Engineer: The target is adenylate cyclase from Halobellus, possibly just one domain of it, and the binder is a 67-residue minibinder.

Target sequence: MTDEIAPPSIDVPDGWRLVSEEVTAPFDVRVVRIEAHTQIYEDVGLRERLKAATGVERGTTWRFVFASRLRISPATPPSKPLTRLIRDRATSKFVEVLEERGFSDVERADTHRIDVDHTEVAATRFRSQVRVDGRDRPVEAYFAAWPAGEEYLLGGGAYPLTVPEPETFAPESAREELFGMLRSIE

Starting binder: MSKKEKLIEMFKKDFEEYVKNDDPSPDEMRDFLIVKVIEAEEELKKLSDEELEEIRERLKEMLRKHQ

Modelled complex:
């Protein structure tokens, strides 16, 4: 029997595609190990609609979401200090991921409360810029981490605040869709 | 004093102060040490597997003494 960390689950809308799935050990110094199983989805439907409307070439990622499950070894139930530490480290990692995707000037803004399975979870908002289609575009991102049973769940994603064809995309809808996806994480 | 020994002394000092000042439960003691280990990531990465195993055993001993 394997003790391999299980994947998270997340409900994504039609037009989204799983683009990455990895089991990693973001912290491993033998004394304590943290494992993560991470899935990343991208909004391929939006990419195709904007490509058709504007001629922007393939490979542009306008929206993404991820979900992760984390486990500490040796077996360590969540606690307030551990949850705070996990959240802080994972938030820093999320900022790194944004920067790797070409986000610049990533700024932590404020926090929104969302309900996940009868638990109120704080989702941190970020504002940033990303170079897409030859332009710098404002983007918004959210990240949350919370204890779940004996483990932790993480979720986050980003969406643009402007697109070259405004009729094809409403940022207010994207935020609500992101929150819906985050609420679905298990 | 070696890097390993400096880390062990730091963990021991911080842990003993925590136990003395906060009178923590066994679970809180374990959580405290786990947090300290994660916070010391950069220094721990400099050590060999043998040194890390020794630290692991020393932390387990520290917990055992305060049951």
């Amino acid at each position: 029997m394997t003790d391999e960390i299980a994947p998270p689950s997340i409900d994504v809308p039609d037009g989204w595609r799983l683009v990455s799935e990895e089991v990693t050990a973001p912290f491993d110094v033998r004394v304590v190990r943290i494992e993560a199983h991470t899935q990343i989805y991208e909004d391929v439907g939006l990419r195709e609609r904007l490509k058709a409307a504007t001629g922007v070439e393939r490979g542009t990622t306008w929206r993404f979401v991820f979900a992760s499950r984390l486990r500490i070894s040796p077996a360590t139930p969540p606690s307030k200090p551990l949850t705070r530490l996990i959240r802080d480290r994972a938030t820093s990692k999320f900022v790194e991921v944004l920067e790797e995707r070409g986000f610049s000037d990533v700024e932590r803004a404020d926090t929104h409360r969302i309900d996940v399975d009868h638990t109120e979870v704080a989702a941190t908002r970020f504002r940033s810029q990303v170079r897409v289609d030859g332009r710098d575009r404002p983007v918004e991102a959210y990240f949350a981490a919370w204890p779940a049973g004996e483990e932790y769940l993480l979720g986050g994603g980003a969406y643009p605040l402007t697109v070259p064809e405004p009729e094809t995309f409403a940022p207010e809808s994207a935020r609500e869709e992101l929150f819906g996806m985050l609420r679905s994480i298990e | 004093m070696s890097k390993k020994e400096k880390l062990i002394e730091m963990f021991k000092k911080d842990f003993e102060e925590y136990v003395k000042n906060d009178d923590p439960s066994p679970d809180e003691m374990r959580d405290f040490l786990i947090v300290k280990v994660i916070e010391a990531e950069e220094e721990l990465k400099k050590l060999s597997d043998e040194e890390l195993e020794e630290i692991r055993e020393r932390l387990k001993e520290m917990l055992r003494k305060h049951q």

Where do they meet?

Analyst: Structures and outcomes here are computed, not measured, with each mutation's effect inferred from a predicted interface. Binder helix 2 lays I34, V35, V37 and I38 across a hydrophobic patch that includes target F27, V31, V32, L82 and L85. On either side, binder D31 hydrogen-bonds to target S79 and binder E41 forms a salt bridge with target R89. Helix 3 meets the target loop carrying R30 and V31.

Engineer: What happens with I38→A/E41→K?

Analyst: The pair is computed to be highly unfavorable, and no reliable pose emerges. Binder I38 sits among target F27, V32, L85 and R89, where alanine would probably leave a cavity. Lysine at 41 replaces R89's negative partner with a positive charge. Either mutation could be responsible.

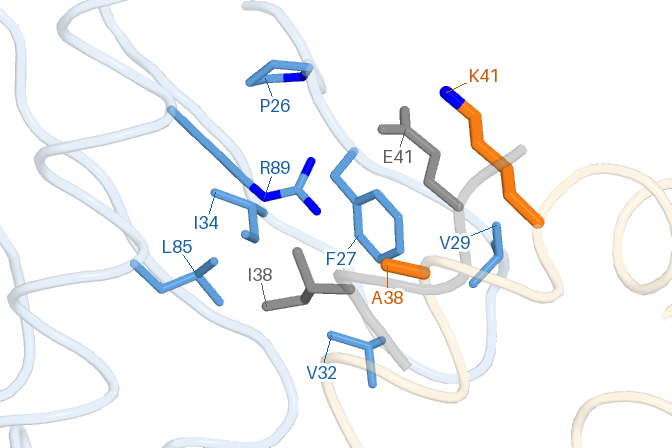
I38→A/E41→K near target F27, V32, L85 and R89, with old side chains gray, new ones orange and target residues blue. Throughout, dashed lines are the polar contacts of just the one model drawn; the text goes by what most predictions agree on, which may be fewer bonds.

Engineer: And binder R30→Y/D31→N/K45→H/L52→F?

Analyst: That step is expected to hurt. Y30 settles against target T76, H45 against V29, and F52 against V29 through V31. N31 keeps the bond to target S79 and adds the P77 backbone, but both it and binder I34 lose target L82. The added contacts leave the decline without a clear cause.

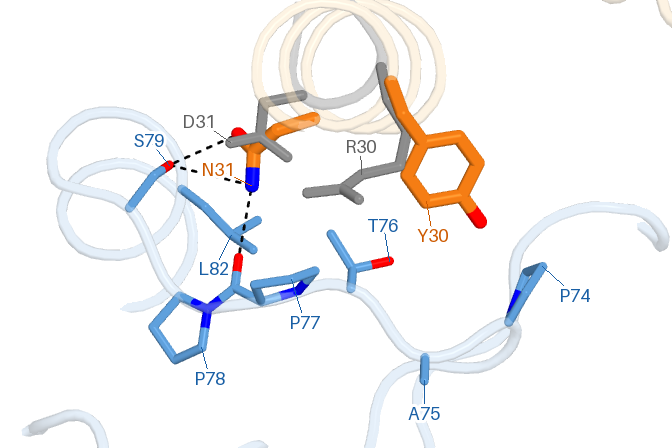
Binder D31→N/R30→Y beside target T76, P77, S79 and L82.

Engineer: What about L52→V/R56→E in helix 3?

Analyst: This is expected to be a weaker binder. Positions 52 and 56 still touch target R30 and V31, respectively, while binder I34 loses target L82. Valine may cover the loop less well than leucine, but the contacts explain little.

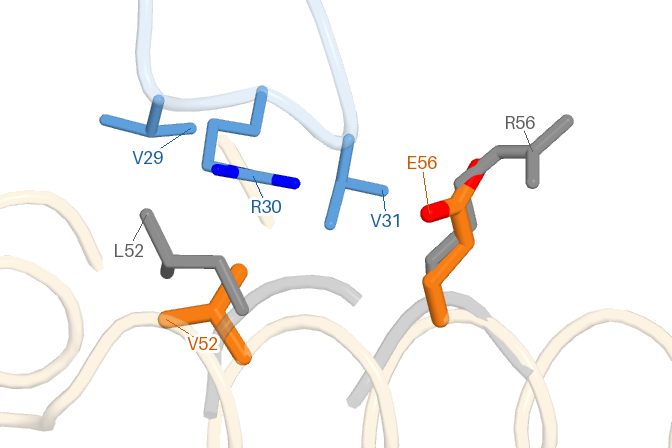
L52→V/R56→E against target V29, R30 and V31.

Engineer: How does binder R30→Q/V37→F/I38→V fare?

Analyst: It is expected to hurt badly, so the starting design remains the current lead. No dependable pose is predicted. Phenylalanine may crowd target V31 and V32, where V37 fits, and valine may underfill the space I38 occupies.

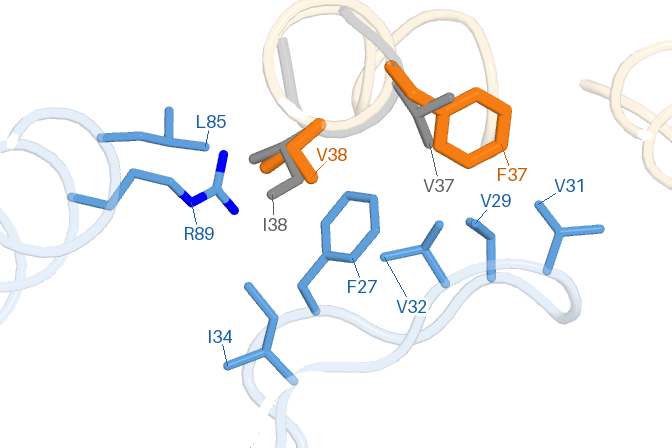
I38→V/V37→F among target F27, V31, V32 and L85.

Engineer: What does E9→A/D31→N do?

Analyst: This step is computed to be highly favorable and becomes the current lead. N31 retains target S79 and L82 while adding hydrogen bonds to T76 and the P77 backbone. Asparagine's amide can donate hydrogen bonds as well as accept them, which may suit this loop better than aspartate. Binder E39 also gains target L85, while binder I34 loses L82. Position 9 has no lasting target contact, but neither mutation appears alone, and D31→N also belongs to an earlier unfavorable set.

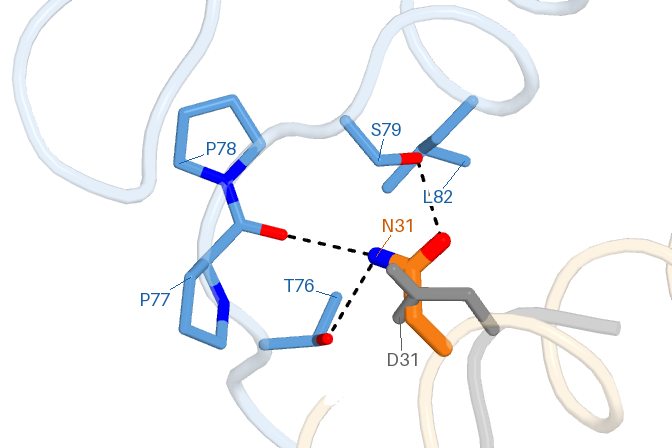
D31→N beside target T76, P77, S79 and L82.

Engineer: From there, V37→M/L44→F?

Analyst: The result is expected to be a much weaker binder. M37 keeps target V31 and V32 but loses F27, while F44 meets target V29 as leucine does. Binder N31, I38 and L52 lose target T76, V32 and R30, respectively, suggesting that the extra bulk shifts the binder.

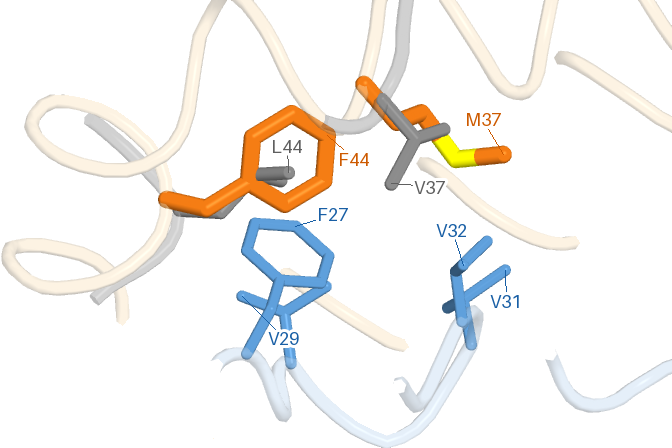
V37→M/L44→F with target F27, V29, V31 and V32.

Engineer: What comes of S48→T/D49→P/E53→D?

Analyst: These are expected to help, and all are carried forward. In the current lead, D49 and E53 only graze target R30. Now P49 rests against it and D53 forms a salt bridge with it, plausibly serving both arginine's hydrocarbon stem and its charged tip. Binder D27 also gains target P77, while T48 stays off the target.

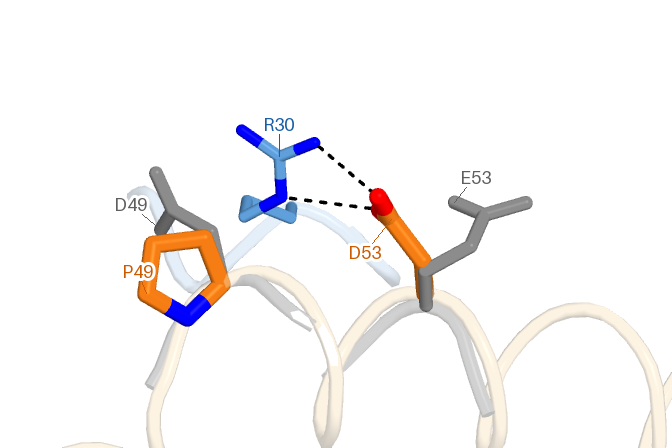
D49→P/E53→D around target R30.

Engineer: And K3→L/E61→K?

Analyst: They are computed to be about neutral and are not kept. Neither position holds a target contact before or after.

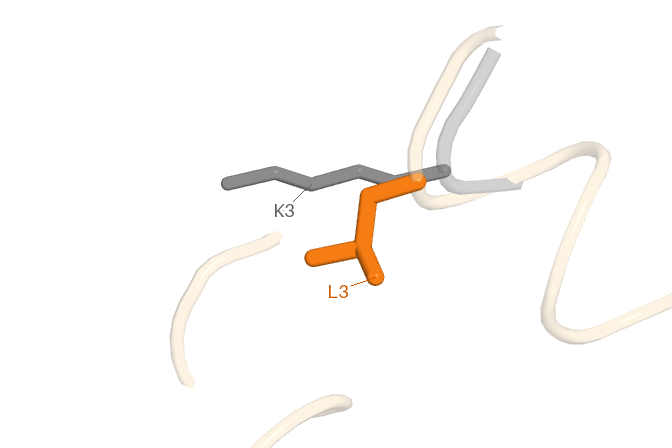
K3→L, with no target residue close enough to draw.

Engineer: What about binder D23→Q/R30→L/R56→K/H66→N?

Analyst: This is expected to be a stronger binder, and it takes over as the current lead. K56 still lies against target V31, but gives up arginine's hydrogen bond to the target R30 backbone and its close approach to that residue's positive charge. L30 brushes target P74 and A75, where arginine brushes only A75, and positions 23 and 66 stay off the target. The contacts do not single out a cause.

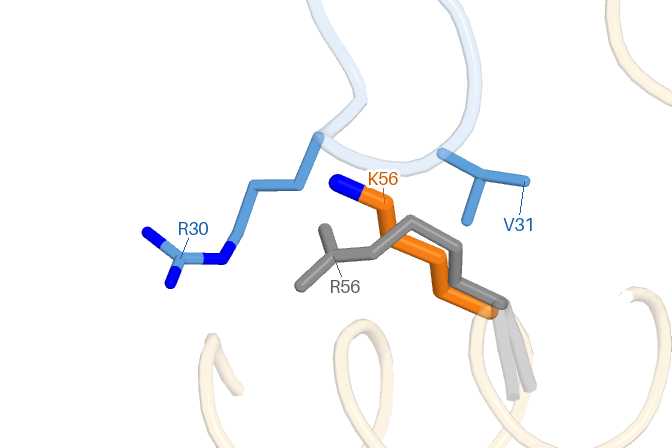
R56→K next to target R30 and V31.

Engineer: Does L33→F/L63→M change anything?

Analyst: Little change is expected, so the current lead stands. Neither position engages the target, although binder L30 now rests on target P74.

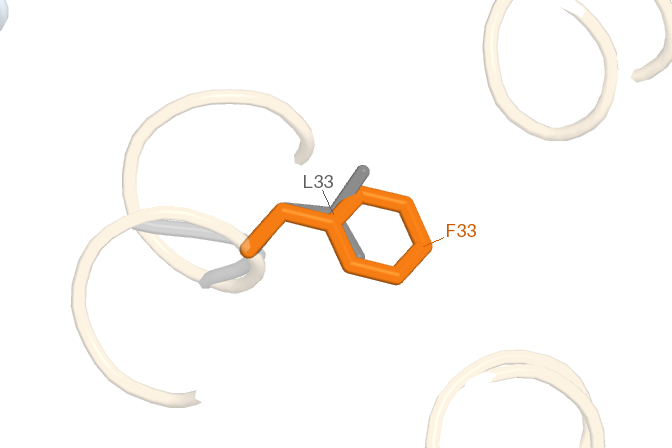
L33→F, with no target residue within drawing range.

Engineer: How about L30→Q/P49→D/L52→K/K56→R?

Analyst: The set is expected neither to help nor to hurt, and is left behind. Q30 gains a hydrogen bond to the target A75 backbone, and D49 a salt bridge with target R30. K52 preserves leucine's contacts with target V29 and R30, probably through its long hydrocarbon stem. R56 restores both the backbone bond and the like-charge approach at target R30. Gains and costs may cancel, or each may be small.

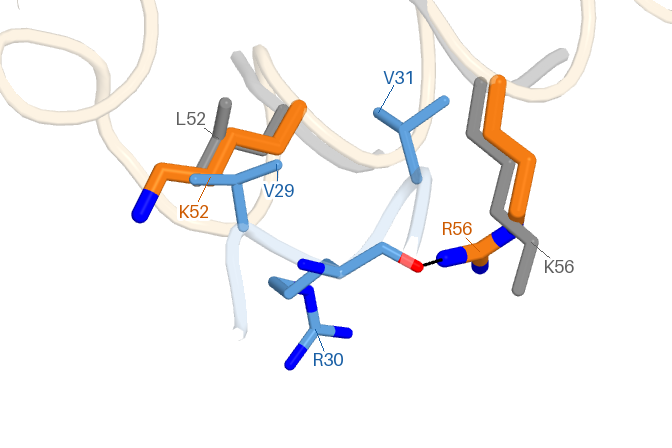
L52→K/K56→R along target V29, R30 and V31.

Engineer: What is predicted for E41→L/L52→N/D53→N/L59→Y?

Analyst: That step is computed to be very unfavorable, with no trustworthy pose. It removes the acids that pair with target R89 and R30, puts a short polar residue where L52 covers target V29 and R30, and enlarges a residue that skims target V31. Lost charge pairing is a plausible contributor.

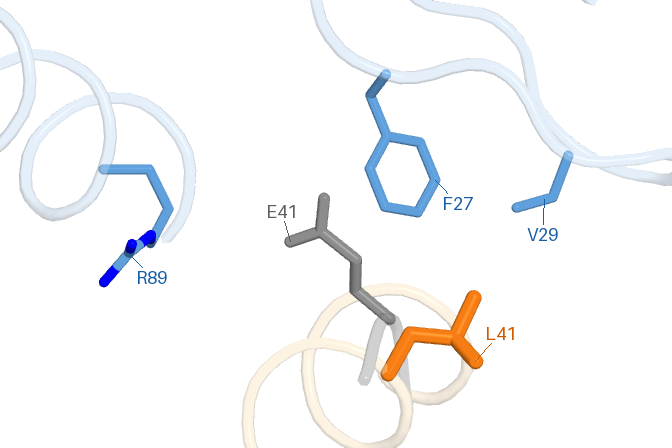
E41→L near target F27, V29 and R89.

Engineer: And binder I34→W/L52→F?

Analyst: They are expected to hurt severely, and the binder cannot be placed with confidence. Binder I34 fits against target V32, P74 and T76, where tryptophan may be too large. L52→F now appears in two unfavorable steps, though never alone.

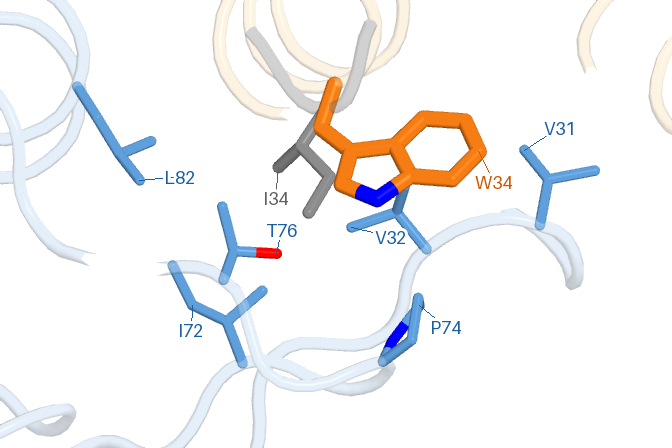
Binder I34→W among target V32, P74, T76 and L82.

Engineer: What follows from L30→R/V37→K/I38→F/D53→Q?

Analyst: A far weaker binder is expected. F38 reaches further, to target I34, I72 and L82, and K37 bonds to the target V31 backbone. However, Q53 loses the salt bridge with target R30, binder position 30 leaves the target, and binder I34, E39 and L52 lose target V32, L85 and V29, respectively. The ring may displace its neighbors, and a lysine charge among valines may be costly.

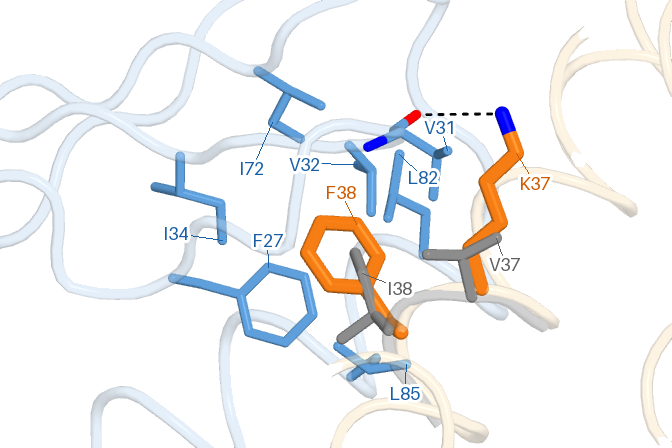
I38→F/V37→K with target F27, V31, V32, I72 and L85.

Engineer: What about V35→I/P49→F/K65→E?

Analyst: This is computed to be roughly neutral and is not adopted. I35 adds target P81 to valine's L82 and L85, F49 takes proline's place against target R30, and position 65 stays off the target. Positions 35 and 49 seem to have room to spare.

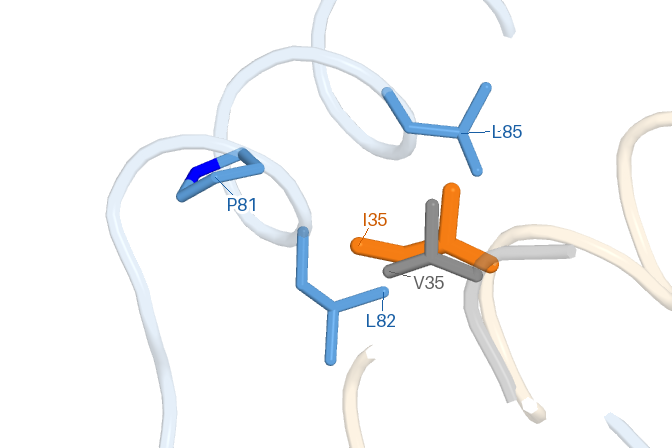
V35→I against target P81, L82 and L85.

Engineer: And binder P26→Y/L33→F?

Analyst: Predicted binding is about the same, leaving the current lead in place. Neither the old side chains nor the new rings hold on to the target.

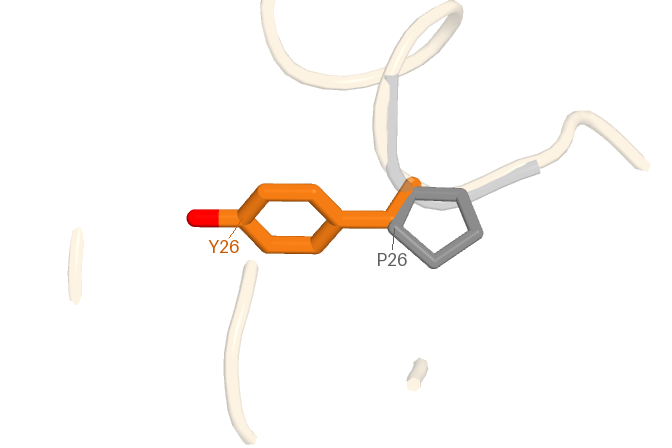
Binder P26→Y, with no target residue near enough to show.

Engineer: How does D14→L/Y18→F do?

Analyst: No appreciable effect is expected, and it is not kept. Both positions lie in helix 1, without stable target contacts either way.

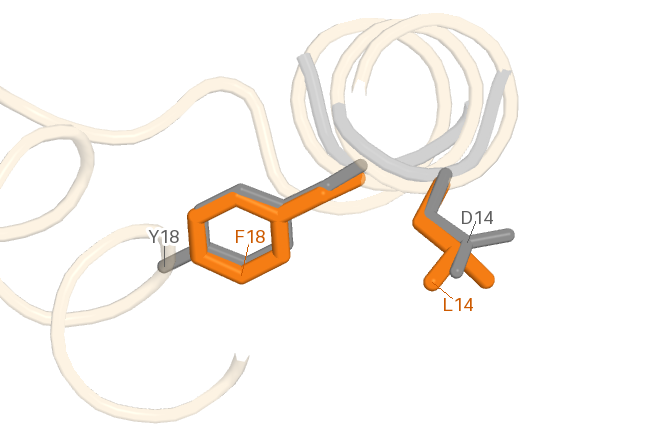
D14→L/Y18→F, with no target residue close enough to appear.

Engineer: Which design is best overall?

Analyst: The one carrying E9→A/D23→Q/R30→L/D31→N/S48→T/D49→P/E53→D/R56→K/H66→N. It is expected to be a much stronger binder than the start, and its interface is predicted with confidence.

Final binder: MSKKEKLIAMFKKDFEEYVKNDQPSPDEMLNFLIVKVIEAEEELKKLTPEELDEIKERLKEMLRKNQ

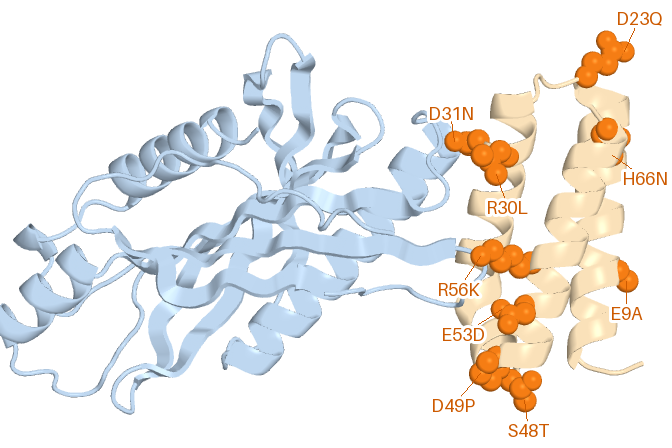
The final complex, with the target pale blue, the binder pale orange and side chains that differ from the start as orange spheres.

Engineer: So what does this target want from a binder?

Analyst: The predictions favor a helix of branched aliphatic side chains: binder I34 against target V32, P74 and T76, V35 against L82 and L85, V37 against V31 and V32, and I38 among F27, V32, L85 and R89. Around that core, they favor an amide at binder 31 for target T76, P77 and S79, and acids at 41 and 53 for target R89 and R30. Binder L44, P49, L52 and K56 supply hydrocarbon surface for the target loop from V29 to V31.

They disfavor combinations that enlarge binder 34 or 37, resize 38, or remove those acids, while 35 accepts isoleucine and 49 tolerates varied side chains. Since every step changes several residues, these preferences are inferences. Extra contacts alone are a poor guide, particularly when they cost existing ones.